# Fitting a nanobody to a DUF3783 protein

An aspartate sits between two glutamates on a helical stretch of our target, a DUF3783 domain-containing protein from Eubacteriales. The starting nanobody reaches it with both a tyrosine and an arginine, while other side chains rest on the greasier surface nearby.

Target sequence: MRETLLLYNINDRKTRSVIQLTAVQMKIRVRIVSPSQYHMPLGLLAFGKEEDQKEYLTEAPAEFEDAMLVFAGLSVGRLNAFLSQMAKKRVPQIDLKASLTEHNAVWDSVTLHDELVKEHASMHGDGPAASEEDTARETGTNPR

Starting nanobody: EVQLVESGGGLVQAGGSLRLSCVASGITISSRLMAWYRQPPGNERDWVATIYRDITFYADSVKGRFTVSRDNAKNTLYLQMNSLEPEDTATYYCWDYKKKIWGQGTLVTVSS

Here is the predicted structure of the unmutated complex.
């Protein structure tokens, strides 16, 4: 499957251009996700043909506006190389990042976002968010 | 008008095999994202497998034992279940992610 980066809410033009250029240099496909796509399964967002996606679009308002990155089809080494390039190019930190997995491929973007926000708050907060549960989160979710 | 009808469930001994079918009407499945889920007795529905065109995903608990496929000419989704275990006992449902509909389910019972 083709290496794909899903971009959510990267509103700063300079930041977005650097991310897109980095992805092009690494031969990673970039897909910018709009709110009309938030309820589409992530697997369809990442790997689906645009013609197949059209029938899954919704008119719902944006449920979140946080910047978020989803990496699909990248090995751990490729992901680390991409993140290193973003740091070298001084891209501002994007806290919500995940890798697409077989388990979360059936989730929509709203579900993924909520899980990443919980995980991010647990890592940055002092709270004892000791609830644990084995999510199929393999890589790509970084505390920052 | 859209219907999904599962069949092929039954009683099978551990280690055995079954093939489930889900016949769709009112939709054409060839380009759709579809899945199999299962509901063990007294539990919530669990995701089993997803198919989109020639791309397939599997839950860890069934990977290597179950295969999802489809026959576009028959508008039918299949789940081939091999090396069945008692933990596979459940009612199996097919699911269409666009219409967000379930079939009626087909019961699979795996005896030890």
């Amino acid at each position: 499957m083709r290496e794909t980066l899903l971009l959510y809410n990267i509103n700063d033009r300079k930041t977005r251009s650097v991310i897109q250029l980095t992805a092009v240099q690494m031969k990673i496909r970039v897909r910018i996700v709009s709110p009309s796509q938030y309820h589409m399964p992530l697997g369809l967002l990442a790997f689906g043909k645009e013609e197949d996606q059209k029938e899954y679009l919704t008119e719902a308002p944006a449920e979140f506006e946080d910047a978020m990155l989803v990496f699909a089809g990248l090995s751990v080494g490729r992901l680390n190389a991409f993140l290193s390039q973003m740091a070298k190019k001084r891209v501002p930190q994007i806290d919500l990042k995940a890798s697409l997995t077989e388990h979360n491929a059936v989730w929509d973007s709203v579900t993924l976002h909520d899980e990443l926000v919980k995980e991010h708050a647990s890592m940055h907060g002092d709270g004892p968010a000791a609830s644990e549960e084995d999510t199929a989160r393999e890589t790509g979710t970084n505390p920052r | 008008e859209v219907q999904l009808v599962e069949s092929g469930g039954g009683l099978v001994q551990a280690g055995g095999s079954l093939r489930l079918s889900c016949v769709a009407s009112g939709i054409t499945i060839s380009s759709r994202l579809m899945a199999w889920y299962r509901q063990p007795p007294g539990n919530e529905r669990d995701w089993v497998a997803t198919i989109y065109r020639d791309i397939t995903f599997y839950a860890d608990s069934v990977k290597g034992r179950f295969t999802v496929s489809r026959d576009n000419a028959k508008n039918t989704l299949y789940l081939q279940m091999n090396s069945l275990e008692p933990e596979d006992t459940a009612t199996y449902y097919c699911w269409d992610y666009k219409k967000k509909i379930w079939g009626q389910g087909t019961l699979v019972t795996v005896s030890s």

Each mutant is made from the baseline, the best design so far, and compared with it. Numbering is sequential along each chain, rather than by an antibody scheme. All structures and binding effects here are computed, and none is measured.

## CDR2 and the surface from D52 to V106

What does Y52→D do? The binder's Y52, in CDR2, lies against the target's L44, G48 and D52, with hydrogen bonds to that aspartate and the backbone of K49.

Result: The mutant is expected to be a far weaker binder, and no reliable bound structure emerges. Aspartate probably fails to fill the ring's space, and it would bring negative charge to an already acidic patch.

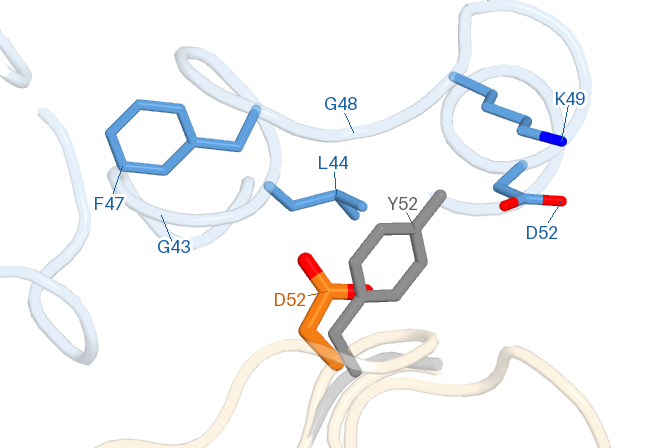
Y52→D laid onto the baseline pose near target L44, G48, K49 and D52, with the old side chain gray, the new one orange and target residues blue. In every panel, a dashed line is a polar contact in that particular model; the discussion ignores those that don't recur across predictions.

How does Y58→N fare? The binder's Y58, further along CDR2, only grazes the target's E102.

Result: This is a far better predicted binder and becomes the baseline. N58 makes a backbone hydrogen bond to E102, and its neighbor F57 trades contact with the target's M1 for G43. Since the new bond involves backbone, the smaller side chain may help indirectly, by letting the strand settle closer.

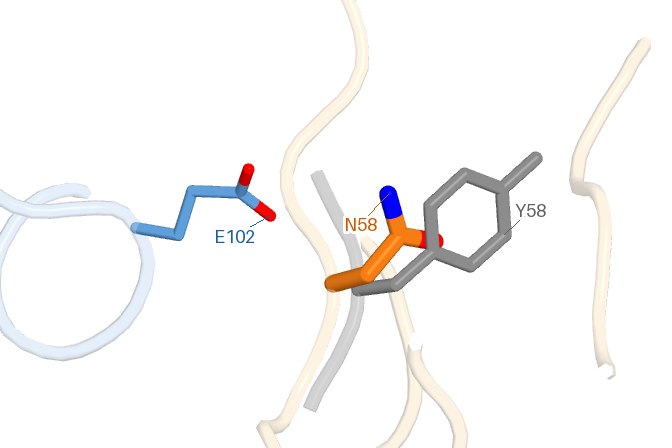
Y58→N beside target E102.

What about I55→V + F57→I? In CDR2, I55 touches the target's M1 and F47, while F57 rests on G43, E102 and A105.

Result: The pair ranks much worse, and its placement on the target is uncertain. Both side chains stay hydrophobic but shrink, so lost packing is a plausible cause. Neither edit can be blamed individually.

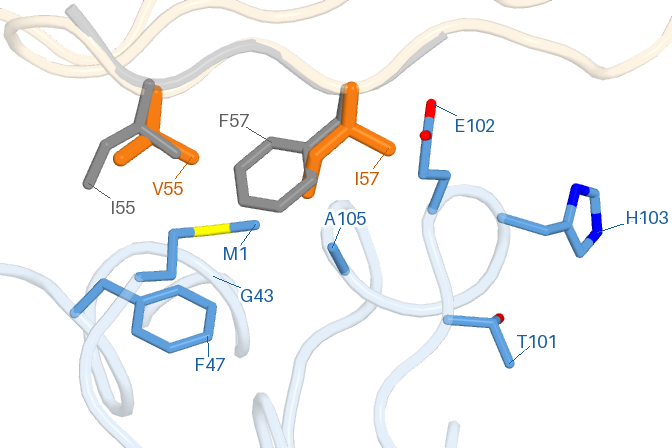
I55→V + F57→I overlaid on the baseline pose near target M1, G43, F47, E102 and A105.

What happens with T50→F? This small CDR2 threonine sits against the target's V106.

Result: The edit is predicted to be damaging. F50 reaches A105 as well as V106, and the binder's K63 now packs against E102. However, F57 leaves G43 and N58 loses its backbone bond, suggesting that the ring nudges neighbors out of place.

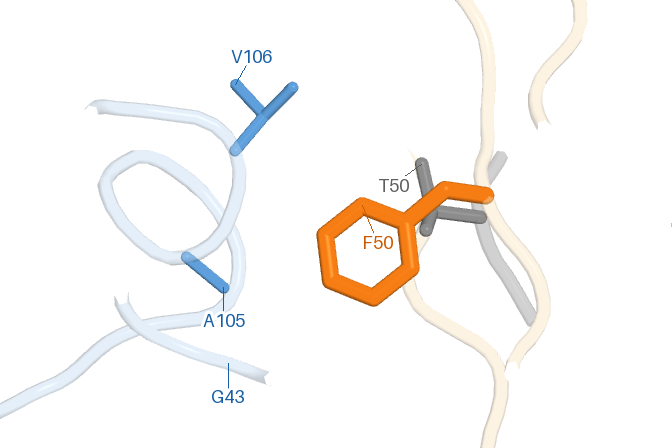
T50→F with target G43, A105 and V106.

Where does F57→R + N58→F lead? The binder's F57 covers the target's G43, E102 and A105, and N58 has the backbone bond to E102.

Result: The mutant is a much poorer predicted binder, with no dependable docking. Arginine could in principle pair with E102, but it replaces a flat hydrophobic ring, while position 58 becomes bulky again. Either change could be responsible.

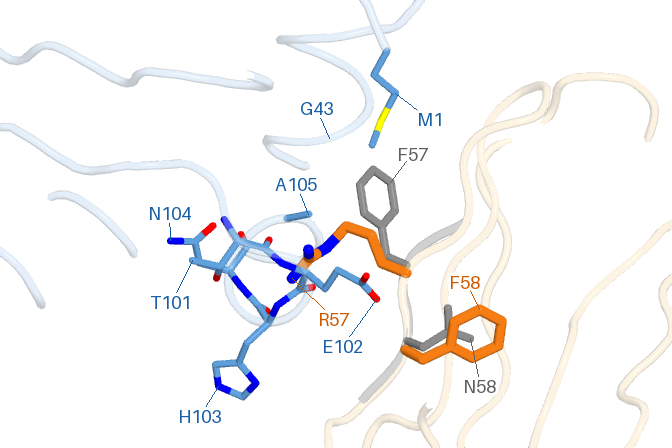
F57→R + N58→F placed on the baseline pose near target G43, E102, H103 and A105.

## The loops facing K49 and D52

What is the effect of R53→G? The CDR2 arginine forms a salt bridge with the target's D52 and lies along K49, despite their like charges.

Result: Binding is expected to be far weaker, and the modelled complex is unreliable. The salt bridge and packing apparently outweigh any repulsion from K49. Glycine may also loosen the turn that presents the binder's Y52.

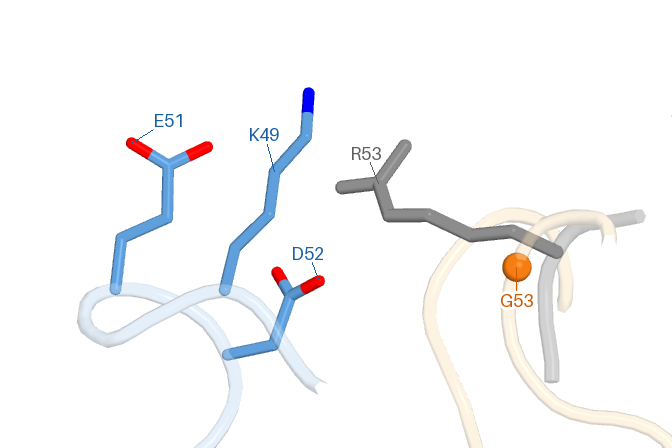
R53→G superimposed on the baseline pose beside target K49, E51 and D52.

How does Y52→L + I55→F compare? The binder's Y52 combines packing on the target's L44, G48 and D52 with hydrogen bonding, and I55 meets M1 and F47.

Result: It ranks far worse and finds no convincing binding position. Leucine has no hydroxyl to keep the tyrosine's polar contacts, and a ring at 55 evidently does not compensate. That ring's own effect is unknown.

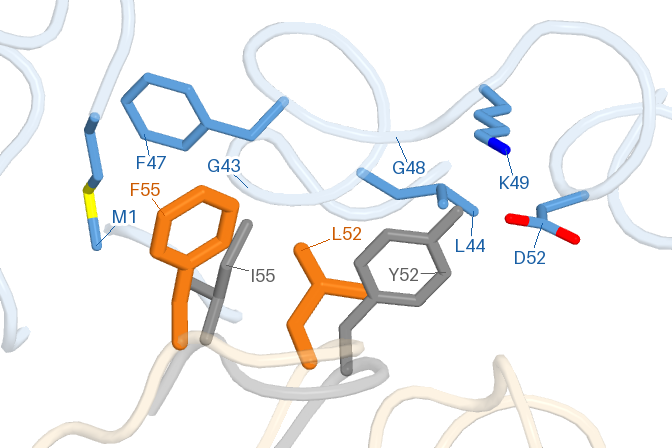
Y52→L + I55→F near target M1, L44, F47, K49 and D52.

And Y52→A + I55→T? These edits again replace the CDR2 tyrosine bonded to the target's K49 and D52, and the isoleucine against M1 and F47.

Result: The combination is predicted to be severely damaging, leaving the binding mode in doubt. Alanine removes the whole ring and threonine is smaller and more polar than isoleucine, so both could cost hydrophobic contact.

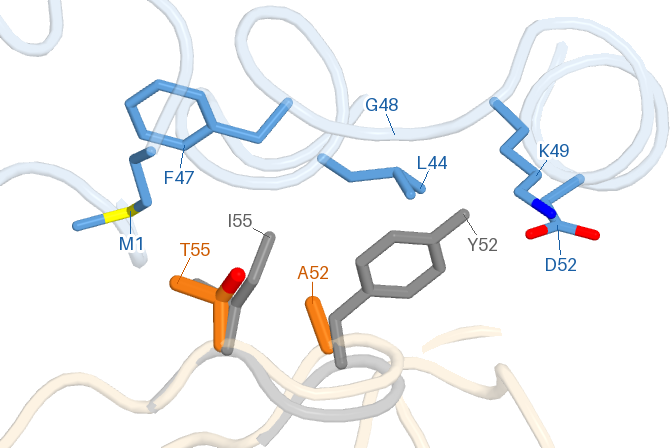
Y52→A + I55→T laid onto the baseline pose near target M1, L44, F47, K49 and D52.

What does S31→N change? This CDR1 serine just brushes the target's D52.

Result: The edit is predicted to be tolerated, ranking about level, and the baseline stays. N31 remains on the fringe of D52. Elsewhere the binder's D60 packs against and hydrogen-bonds to the target's H103, without a net gain.

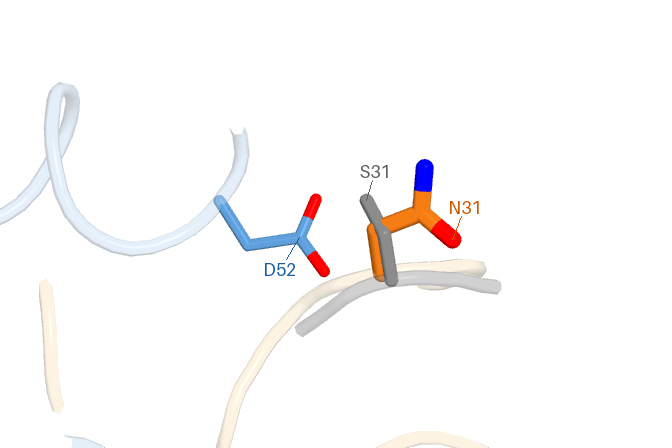
S31→N next to target D52.

What comes of Y52→K + N58→Y? The binder's Y52 spans the target's L44, G48, K49 and D52, while N58 bonds through backbone to E102.

Result: This mutant is expected to be a much weaker binder, with no trustworthy pose. Lysine might complement the target's D52, but it lacks a ring and would approach K49. Restoring Y58 also undoes an earlier gain, so the lysine cannot take all the blame.

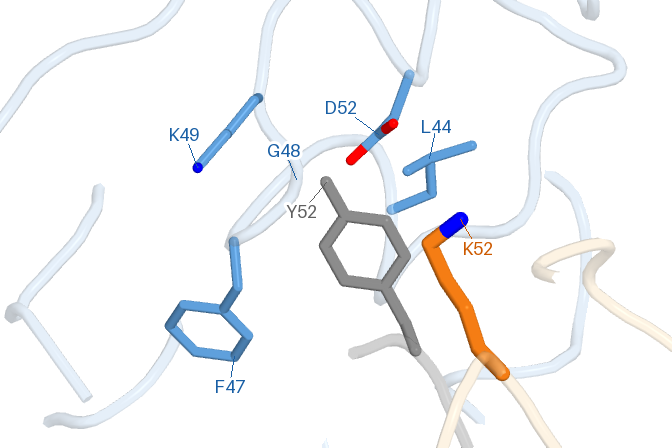
The Y52→K edit of this pair, with target L44, G48, K49 and D52.

How does S31→G + Y52→L do? The binder's S31 makes only glancing contact with the target's D52, whereas Y52 both packs against it and hydrogen-bonds to it.

Result: It is a far poorer predicted binder, and its docking is unresolved. Y52→L has now done badly with two different partners, which points toward loss of the tyrosine, though the glycine may contribute.

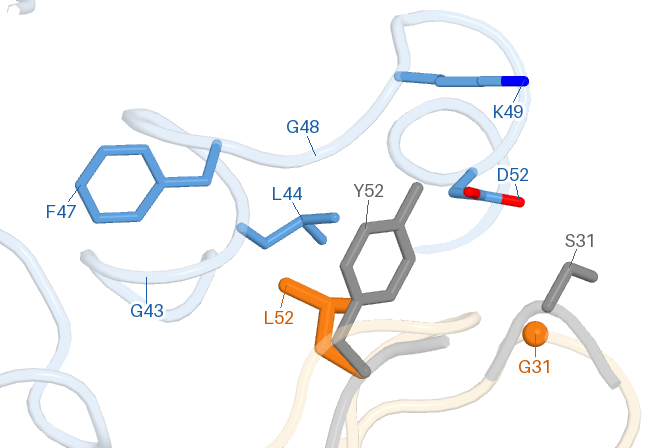
S31→G + Y52→L near target L44, G48, K49 and D52.

## The patch at G43 and A105

Does F57→Y make a difference? The CDR2 phenylalanine lies on the target's G43, E102 and A105.

Result: Predicted binding is essentially unchanged, so the baseline keeps F57. Y57 holds on to E102 and A105 but loses G43. The shared ring probably does the work, with little to gain from a hydroxyl.

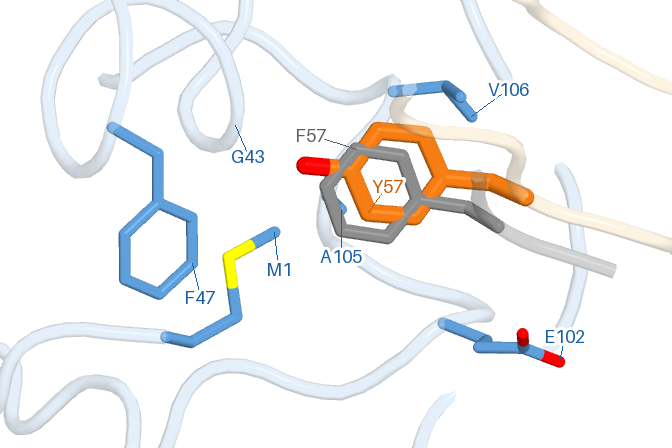
F57→Y with target G43, F47, E102 and A105.

## Around the target's D52

What follows from Y52→N? The binder's tyrosine packs over the target's L44 and G48, and hydrogen-bonds to D52 and the K49 backbone.

Result: The mutant ranks much worse and cannot be placed with confidence. Asparagine is neutral and can hydrogen-bond, so charge repulsion cannot explain every loss here. The tyrosine's reach and flat surface, absent from all the replacements, are the likelier requirement.

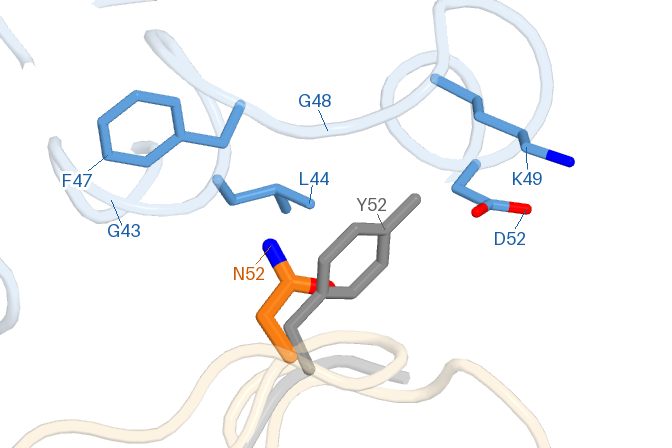
Y52→N overlaid on the baseline pose near target L44, G48, K49 and D52.

How about S31→Q? The CDR1 serine sits at the edge of the interface, in slight contact with the target's D52.

Result: The edit is predicted to be highly damaging. Q31 has no stable contact with the target, while the binder's F57 picks up M1. These small shifts do not explain the drop, especially as the similar asparagine is tolerated.

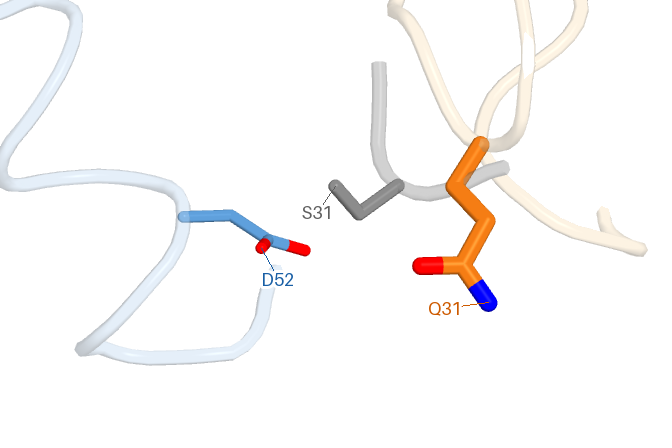
S31→Q beside target D52.

## CDR1 and CDR3 against P41, E55 and Y56

What does K98→A bring? In the baseline, this CDR3 lysine packs against the target's E55 and Y56 and forms a salt bridge with E55.

Result: The mutant is expected to be a stronger binder and becomes the baseline. A98 still touches both residues, and the binder's R32 and K99 now form salt bridges with E55. Trimming the lysine may give these neighbors access to the glutamate.

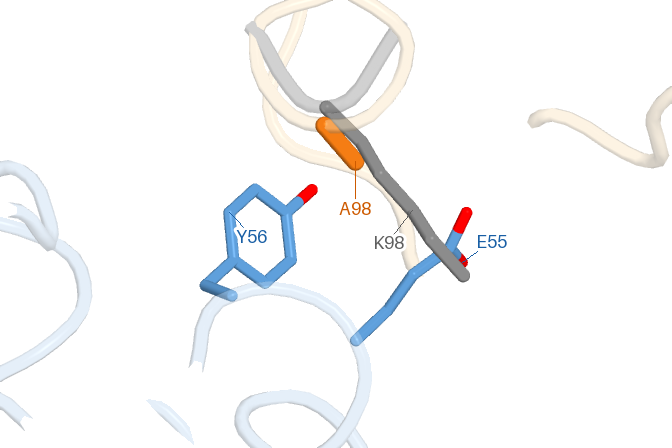
K98→A with target E55 and Y56.

What is the outcome of L33→F + Y97→F? L33, in CDR1, touches the target's P41 and Y56 and has a backbone hydrogen bond to Y56. Y97, in CDR3, also rests on P41.

Result: The pair is predicted to be advantageous and is carried forward. F33 keeps the backbone bond and covers P41, G43, L44 and V106, while F97 reaches P41, V106 and N142. The binder's W47 gains packing on E102 and H103, R53 adds a salt bridge to E51, and F57 loses G43. Fuller coverage of a largely nonpolar patch is a likely reason, though the credit cannot be divided between the edits.

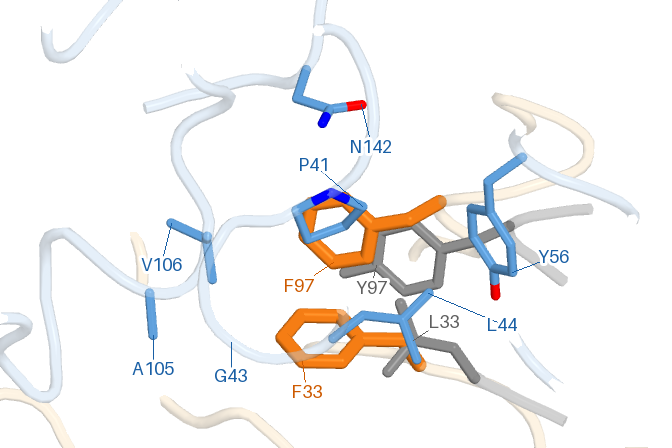
L33→F + Y97→F near target P41, G43, L44, Y56, V106 and N142.

## The whole interface

The best design carries L33→F + Y58→N + Y97→F + K98→A. It ranks far better than the start, and its interface is predicted with confidence.

Final nanobody: EVQLVESGGGLVQAGGSLRLSCVASGITISSRFMAWYRQPPGNERDWVATIYRDITFNADSVKGRFTVSRDNAKNTLYLQMNSLEPEDTATYYCWDFAKKIWGQGTLVTVSS

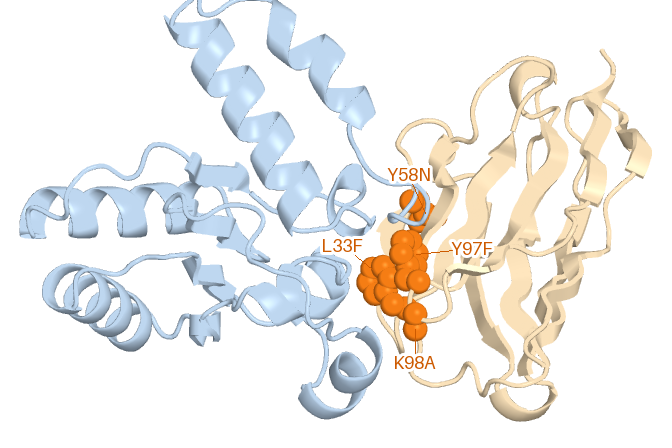
The final complex, with the target pale blue, the binder pale orange and side chains that differ from the start as orange spheres.

The predictions favor a binder anchored by CDR2. Its Y52 supplies a ring for the target's L44 and G48 and hydrogen bonds to K49 and D52, while R53 supplies positive charge for E51 and D52. Position 57 suits phenylalanine or tyrosine against E102 and A105. Isoleucine at 55, against M1, is the cautious choice, since it is never changed alone.

Around that anchor, the models prefer phenylalanines at binder positions 33 and 97, tested only together, over the target's P41 and V106. They also favor smaller residues beside backbone bonds and salt bridges: T50, N58 next to the target's E102, and A98, with R32 and K99 pairing with E55. The binder's W47 on H103 and V106, and Y37, W95 and W102 on P143, add aromatic packing whose importance is untested.

The predictions argue against replacing the binder's Y52, stripping away R53, putting a ring at 50 or 58, or using glutamine at 31, where serine and asparagine both serve.